Designing a minibinder for a Culicinae odorant-binding protein

The target is an odorant-binding protein from Culicinae mosquitoes, with the sequence: MSYKLLVLAIGLVQLIRSAECGRNLTELRAANYPPDFLMDLFKNESAVCHNETYVSEETIVRFRDDEDFDGTPELGCYLFCIFREKNFWINSRNELHLTKALEIVPVDFEQQALKMGLKCLKVKGDDNCARALWYHNCWKKSSPAHYFLI

Starting minibinder: EDIAELIEEIMDLIRELLSGGKGDRDLIRELLDAFVRLARNVDDDEDEEEIEELMELLIEYMEMVKNGSSTEEKEEVLEKIFDVLQRFVRRNRQ

Predicted structure:
């Protein structure tokens, strides 16, 4: 029995699974992905919100890199926690203050951020965790090559 | 109340940009904020499509300001924004 046939069969199964599970977004990403400022921008809030929520790193990585994974309620609460900790949430309307969030984006990335959010203005969701997840799903689907999450 | 007031705010901002008013960056941010507020107050698909067109034109204008495009090129985009806004106003006054 040739192990070359076994290796080929394993390779074919992996290709079939990749096609059925949707596109892996890492293949869309540029060599400078993510831009350095994004790693630092939310570092403190990420630490606080990991302690407040029970979202796993596996969930975060999968949401960032798997086109067809829409996240979990725990991820939604993590994302809402970050918006709240950055003071980006409008409590009276239960929605993101989009122009305030844009103010922390470096000028070189401002147009990219606007194009990502252009169709993501009217949030949906029954609570703030679901609404935060709605924004992130909308952004990821709008600009999968540029979307980032830590 | 809110839509009519938002439209007047937007038209005033566009007029100020056309007149060469203070600090294009500040005016652009106010205009962006007004467009976001307008989008959040409409429910009709045609209205949403027109506001998306307004947002795309504003992004084009912002790129022109960043890239140092001529006054004439920038004014042409602002006139397109005004034309789209006038279509929006006509449809919503009916």
């Amino acid at each position: 029995m040739s192990y070359k046939l076994l290796v080929l069969a394993i390779g074919l199964v992996q290709l079939i699974r990749s096609a059925e599970c949707g596109r892996n977004l890492t293949e869309l990403r540029a060599a400078n992905y993510p831009p350095d400022f994004l790693m630092d921008l939310f570092k403190n809030e990420s630490a606080v919100c990991h302690n407040e929520t029970y979202v796993s790193e596996e969930t975060i990585v999968r949401f960032r890199d798997d086109e067809d994974f829409d996240g979990t309620p725990e991820l939604g609460c993590y994302l809402f926690c970050i918006f709240r900790e950055k003071n980006f949430w409008i409590n009276s309307r239960n929605e993101l203050h989009l122009t305030k969030a844009l103010e922390i984006v470096p000028v070189d990335f401002e147009q990219q951020a606007l194009k990502m959010g252009l169709k993501c203005l009217k949030v949906k969701g029954d609570d703030n965790c679901a609404r935060a997840l709605w924004y992130h799903n909308c952004w990821k689907k709008s600009s999968p090559a540029h979307y980032f999450l830590i | 109340e809110d839509i009519a007031e938002l439209i007047e705010e937007i038209m005033d901002l566009i007029r100020e940009l056309l007149s060469g008013g203070k600090g294009d960056r500040d005016l652009i941010r106010e205009l962006l904020d007004a467009f976001v507020r307008l989008a959040r107050n409409v429910d009709d698909d045609e209205d949403e499509e027109e506001i998306e067109e307004l947002m795309e034109l504003l992004i084009e204008y912002m790129e022109m300001v960043k890239n140092g495009s001529s006054t004439e090129e920038k004014e042409e985009v602002l006139e397109k924004i005004f034309d789209v806004l006038q279509r929006f106003v006509r449809r919503n006054r009916q």

All structures and changes in binding described here are a model's predictions, not experimental observations.

Trial 1. With the starting design as the template, the binder received V36L/E52K. V36 on helix 2 had grazed target L98 and L121, and E52 on helix 3 had rested against target K119. Predicted affinity decreased sharply. The complex could not be modelled reliably. Lysine may have been repelled by target K119, or leucine may have fitted poorly.

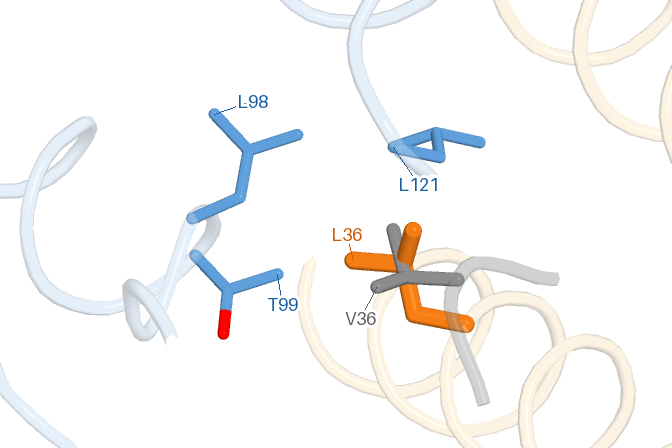
Binder V36L near target L98, T99 and L121, with the old side chain in gray, the new one in orange and target residues in blue. The close-ups each come from a single predicted structure, whose polar contacts are dashed; only those that persist from model to model count as bonds in the text.

Trial 2. D43E/E63Q altered D43, which formed a salt bridge from the binder's loop to target K122, and E63, which lay against target Q111 from helix 3. Computed binding went down. Both new residues only brushed those partners, and binder R29 lost its salt bridge to target E110. Glutamate keeps aspartate's charge, but its extra length may have misplaced it.

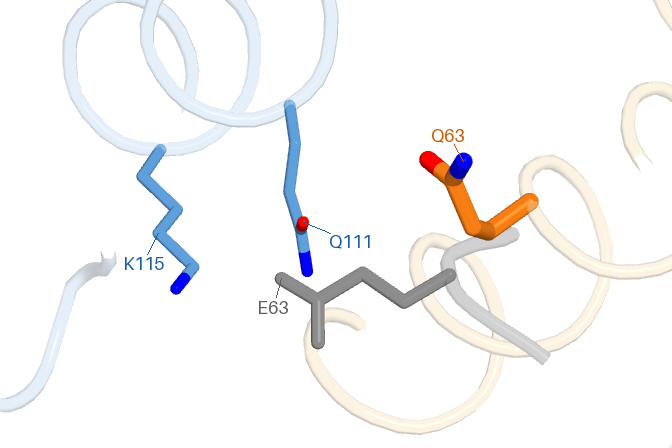
Binder E63Q beside target Q111 and K115.

Trial 3. V36I/M62P changed binder V36, in light contact with target L98 and L121, and M62, which packed from helix 3 against target E110 and L114. Predicted affinity increased, and this design became the template. I36 nestled against target L98, L118 and L121, and binder F35 gained contact with L118, while P62 hardly reached L114. Isoleucine adds a carbon while keeping valine's branching near the backbone, and probably filled this hydrophobic patch better. Proline usually strains a helix, and its contribution was not isolated.

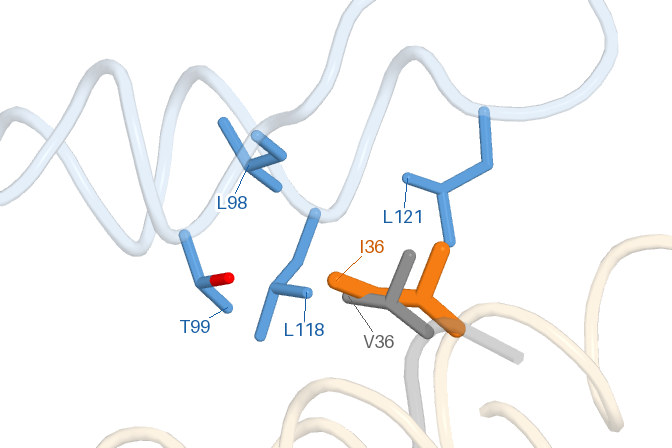
Binder V36I among target L98, T99, L118 and L121.

Trial 4. Next came R40N/E48Y. On binder helix 2, R40 lay near target R93, made a salt bridge with target E95 and hydrogen-bonded to the backbone of L96 and L121. E48 on helix 3 paired with target K122. The design scored far below the template. No dependable binding mode emerged, plausibly because neutral side chains replaced two salt bridge partners at once.

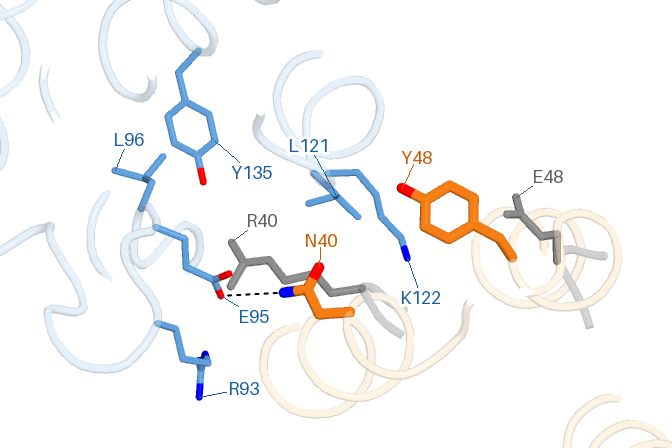
Binder R40N/E48Y with target R93, E95, L96, L121 and K122.

Trial 5. A39E/V42W replaced binder A39 on helix 2, which skimmed target L121 and K122, and loop residue V42, whose backbone hydrogen-bonded to K122. Computed binding went down steeply. W42 kept that bond and E39 packed against both target residues, but binder D43 lost its salt bridge to K122 and R40 its bond to the L121 backbone. The added bulk may have displaced these neighbours.

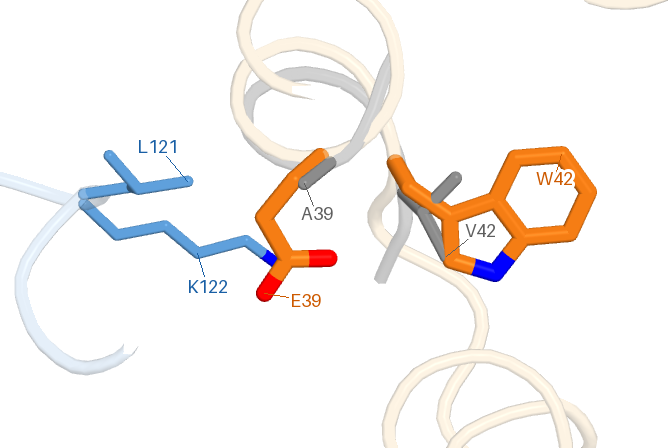
Binder A39E/V42W next to target L121 and K122.

Trial 6. R25A/D33S shortened two residues on binder helix 2. In the template, R25 formed a salt bridge with target E110, and D33 packed against and hydrogen-bonded to target T99. There was a large decrease in predicted affinity. A25 had no lasting contact, S33 scarcely met T99, and binder I59 left target Q111. Serine may be too short to stand in for aspartate here.

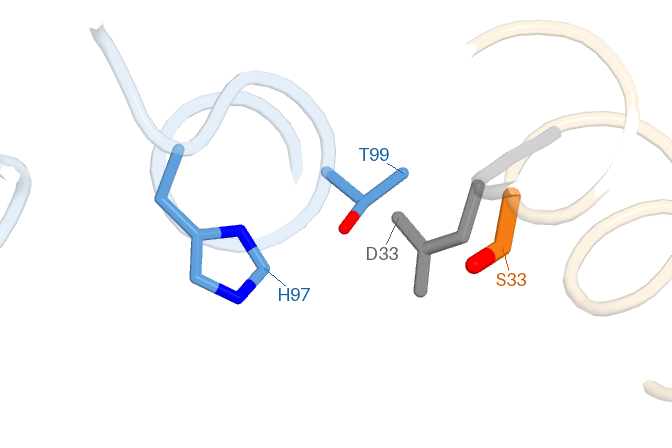
Binder D33S near target H97 and T99.

Trial 7. L32Q/R40A changed two more positions on binder helix 2: L32, which leaned on target L114, and R40, with its bonds to target E95 and the nearby backbone. This pair scored well below the template. Q32 only grazed target T99 and L114, A40 only grazed K122, and binder I36 lost target L121. Glutamine is a polar substitute for leucine, and alanine has neither arginine's reach nor its charge, so both may have cost something.

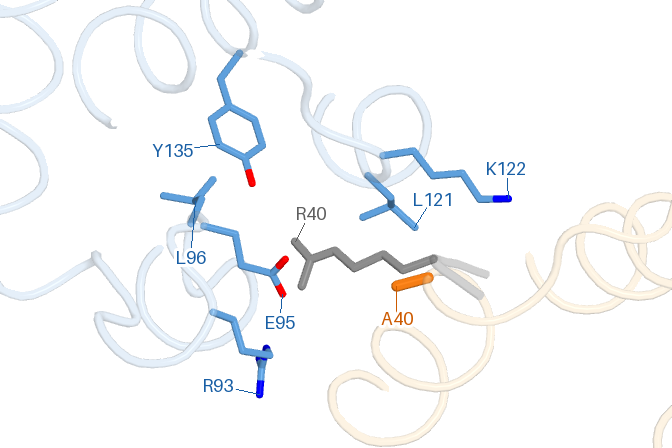
Binder R40A with target R93, E95, L96, L121 and K122.

Trial 8. E1K/A39G altered the binder's first residue, which just reached target R93, and A39, in slight contact with target L121 and K122. Predicted affinity decreased greatly. The binder could not be placed with confidence. Such light contacts explain little, but glycine's flexibility could have destabilized helix 2.

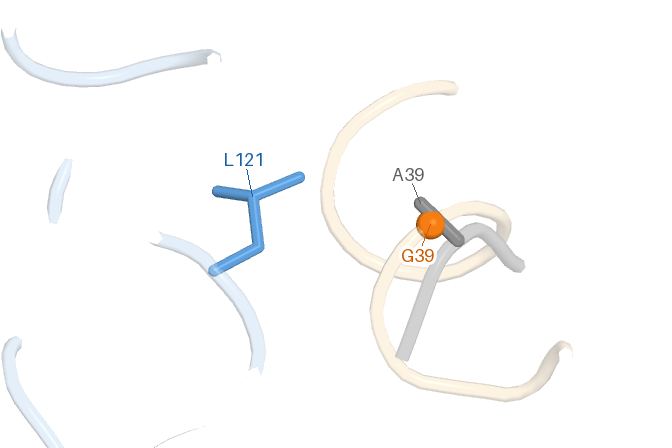
Binder A39G beside target L121.

Trial 9. In R25A/I59L, the binder gave up R25, the partner of target E110, and I59, which packed from helix 3 against target Q111, K115 and L118. Computed binding went far down. No trustworthy complex was obtained. Leucine matches isoleucine in size but branches differently, which may matter here, although R25A had also been part of the large decrease in trial 6.

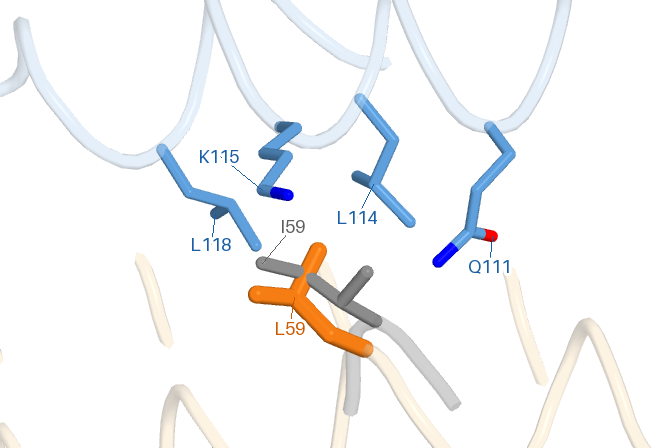
Binder I59L facing target Q111, L114, K115 and L118.

Trial 10. E48Q/E63G removed two acids from binder helix 3, one paired with target K122 and the other lying on target Q111. The result scored much below the template. Q48 made only glancing contact with K122, G63 had no steady partner, and binder F35 lost target L118. Glutamine resembles glutamate but cannot form a salt bridge, and glycine may have loosened the helix.

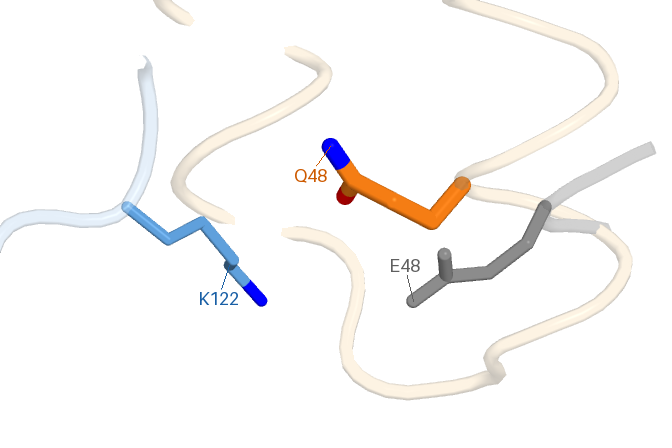
Binder E48Q near target K122.

Trial 11. I59M/E63H changed residues one turn apart on binder helix 3. Both touched target Q111, and I59 also met K115 and L118. Predicted affinity decreased markedly. The model settled on no reliable arrangement. As with leucine earlier, methionine may not have reproduced isoleucine's shape, though the histidine could equally have been responsible.

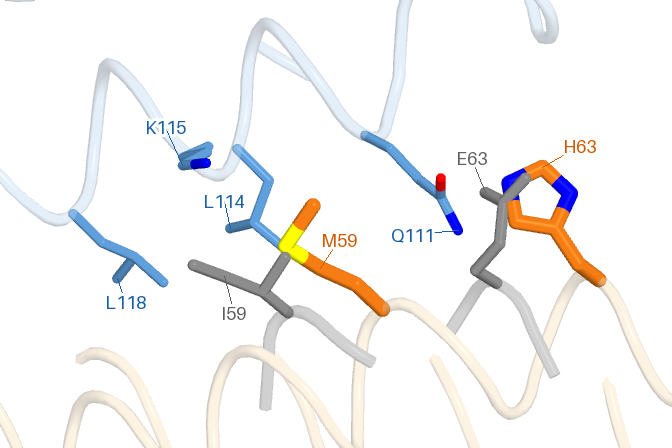
Binder I59M/E63H opposite target Q111, L114, K115 and L118.

Trial 12. D33R/R40L replaced the helix 2 residues that bonded to target T99 and E95, respectively. Computed binding went down by a wide margin. The binder shifted, with R33 hydrogen-bonding to the backbone of target T99 and L40 packing on target L98 and L121, while binder L32 and F35 lost target L114 and L118. The new contacts apparently did not make up for the lost salt bridge to E95 and the disturbed packing.

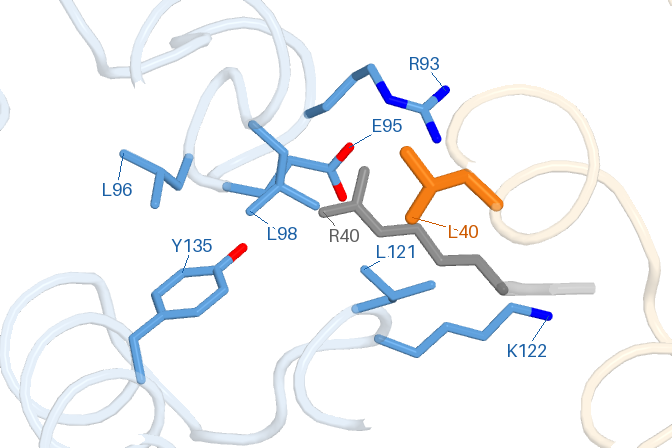
Binder R40L with target R93, E95, L98 and L121.

Trial 13. V42W/E63R enlarged binder loop residue V42, bonded through its backbone to target K122, and reversed the charge of E63, which lay on target Q111. The design scored far below the template. Both contacts survived, so they do not explain the result. Arginine may have been unwelcome near the target's lysines, but V42W had also accompanied the large decrease in trial 5.

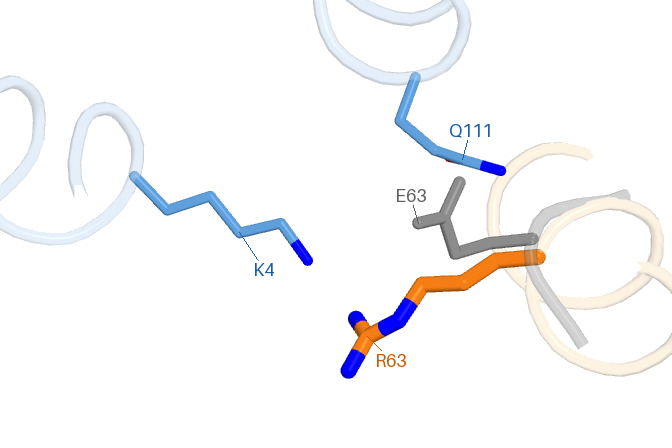
Binder E63R near target K4 and Q111.

Trial 14. D26R/K66R changed binder D26 on helix 2, which had no steady target contact, and K66 on helix 3, which packed against target V107 and hydrogen-bonded to its backbone. Computed binding went up, and both mutations joined the template. R26 still had no partner, and R66 kept the packing without the hydrogen bond. The contacts do not account for the gain, although added positive charge may suit the acidic stretch around target E103, D108 and E110.

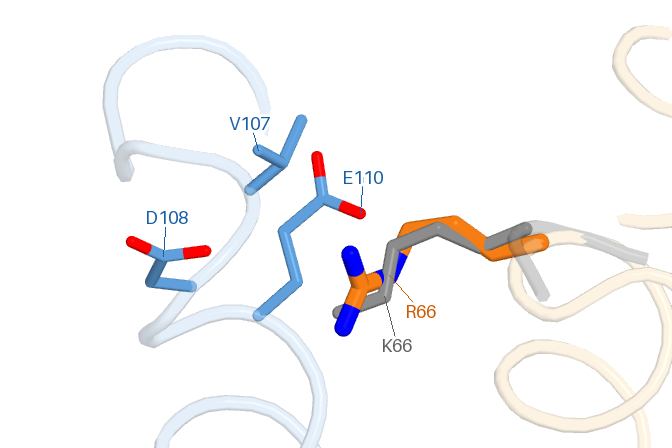
Binder K66R beside target V107, D108 and E110.

Trial 15. G20Q/A39G altered a binder loop glycine with no regular target contact and A39, which lightly touched target L121 and K122. Against the new template, predicted affinity decreased sharply. No credible complex was found. This repeated trial 8 with a different accompanying mutation, raising suspicion of glycine at position 39.

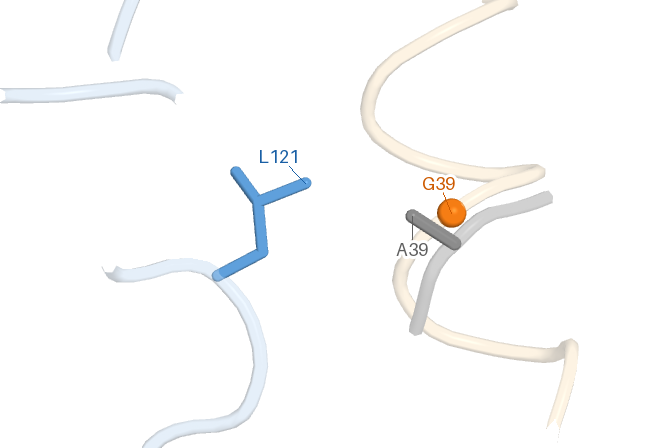
Binder A39G next to target L121.

Trial 16. R40L/R66A removed two binder arginines, the first paired with target E95 and the second resting on target V107. Computed binding went down heavily. L40 packed against target L121, A66 lost contact, and binder I59 exchanged target Q111 for L118. As in trial 12, hydrophobic packing at position 40 seemed a poor trade for the salt bridge, though losing R66 may also have mattered.

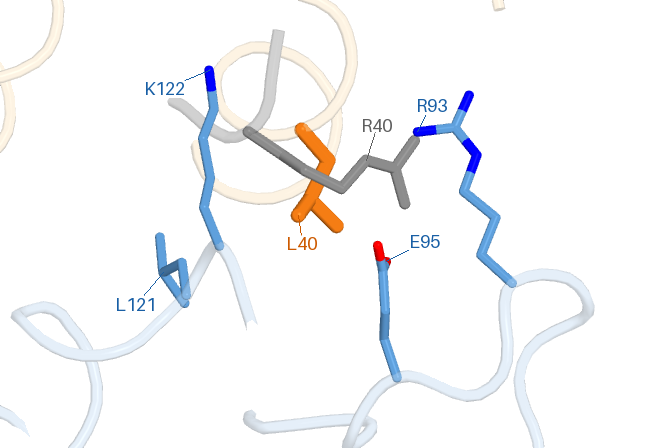
Binder R40L among target R93, E95, L121 and K122.

Trial 17. A39G/D43E changed binder A39, at the edge of target L121 and K122, and D43, the loop's salt bridge partner for K122. The variant scored well below the template. Its position on the target was unresolved, as in every design carrying A39G. Helix 2 may need alanine's stabilizing effect, but D43E had also appeared in the decrease of trial 2.

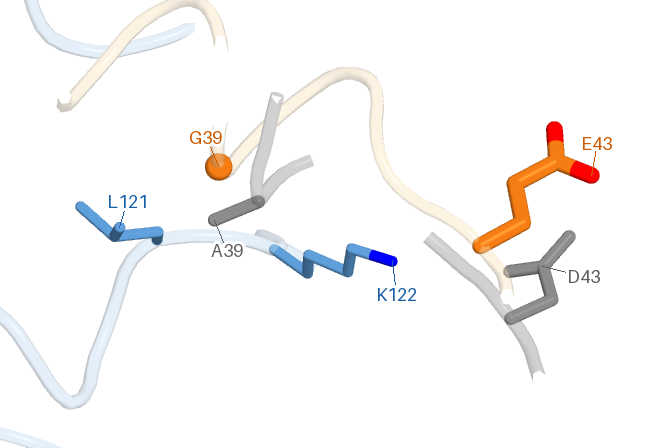
Binder A39G/D43E near target L121 and K122.

Trial 18. K22L/R25E replaced binder loop residue K22, which had no steady target contact, and R25 on helix 2, which now only brushed target E110. Predicted affinity was essentially unchanged, and the template was kept. Neither new residue engaged the target consistently. R25 thus appeared dispensable in this template, which cautions against blaming R25A alone for trials 6 and 9.

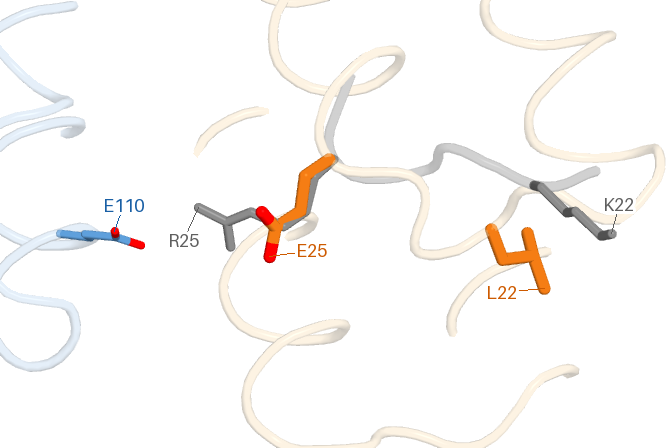
Binder K22L/R25E with target E110.

The best design came from trial 14 and carried D26R/V36I/M62P/K66R. It scored far above the starting design, with a confidently modelled interface.

Final minibinder: EDIAELIEEIMDLIRELLSGGKGDRRLIRELLDAFIRLARNVDDDEDEEEIEELMELLIEYPEMVRNGSSTEEKEEVLEKIFDVLQRFVRRNRQ

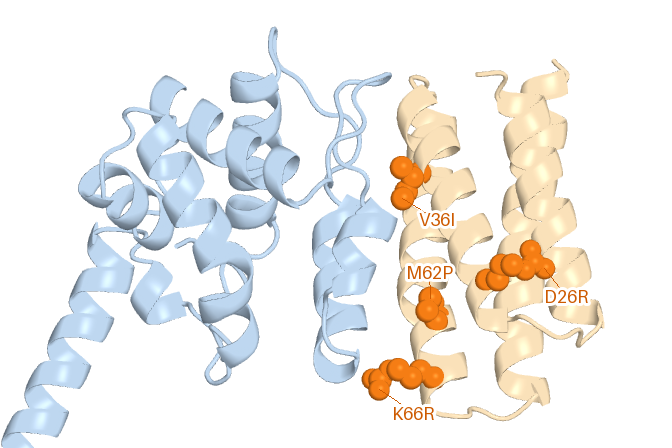
The final complex, with the target in pale blue, the binder in pale orange and side chains that differ from the start as orange spheres.

The predictions favor a hydrophobic centre bordered by well-placed polar groups, though paired mutations leave each position's share uncertain. Binder L32, F35, I36 and M55 cover target L98, L114, L118 and L121, with isoleucine favored at 36 and also at 59, against target Q111 and K115. At the border, binder R40 reaches target E95 with a long positive side chain, and R29 pairs with target E103. Binder D33 hydrogen-bonds to target T99, while the acids D43 and E48 and the backbone of V42 hold target K122. Binder E63 lies on target Q111, and the long side chain of R66 on target V107.

Computed binding went down in every design that replaced binder D33, R40, D43, E48, I59 or E63, even when the replacement was conservative. The predictions also argue against glycine or glutamate at binder position 39 and tryptophan at 42, favoring a compact alanine and valine beside target L121 and K122.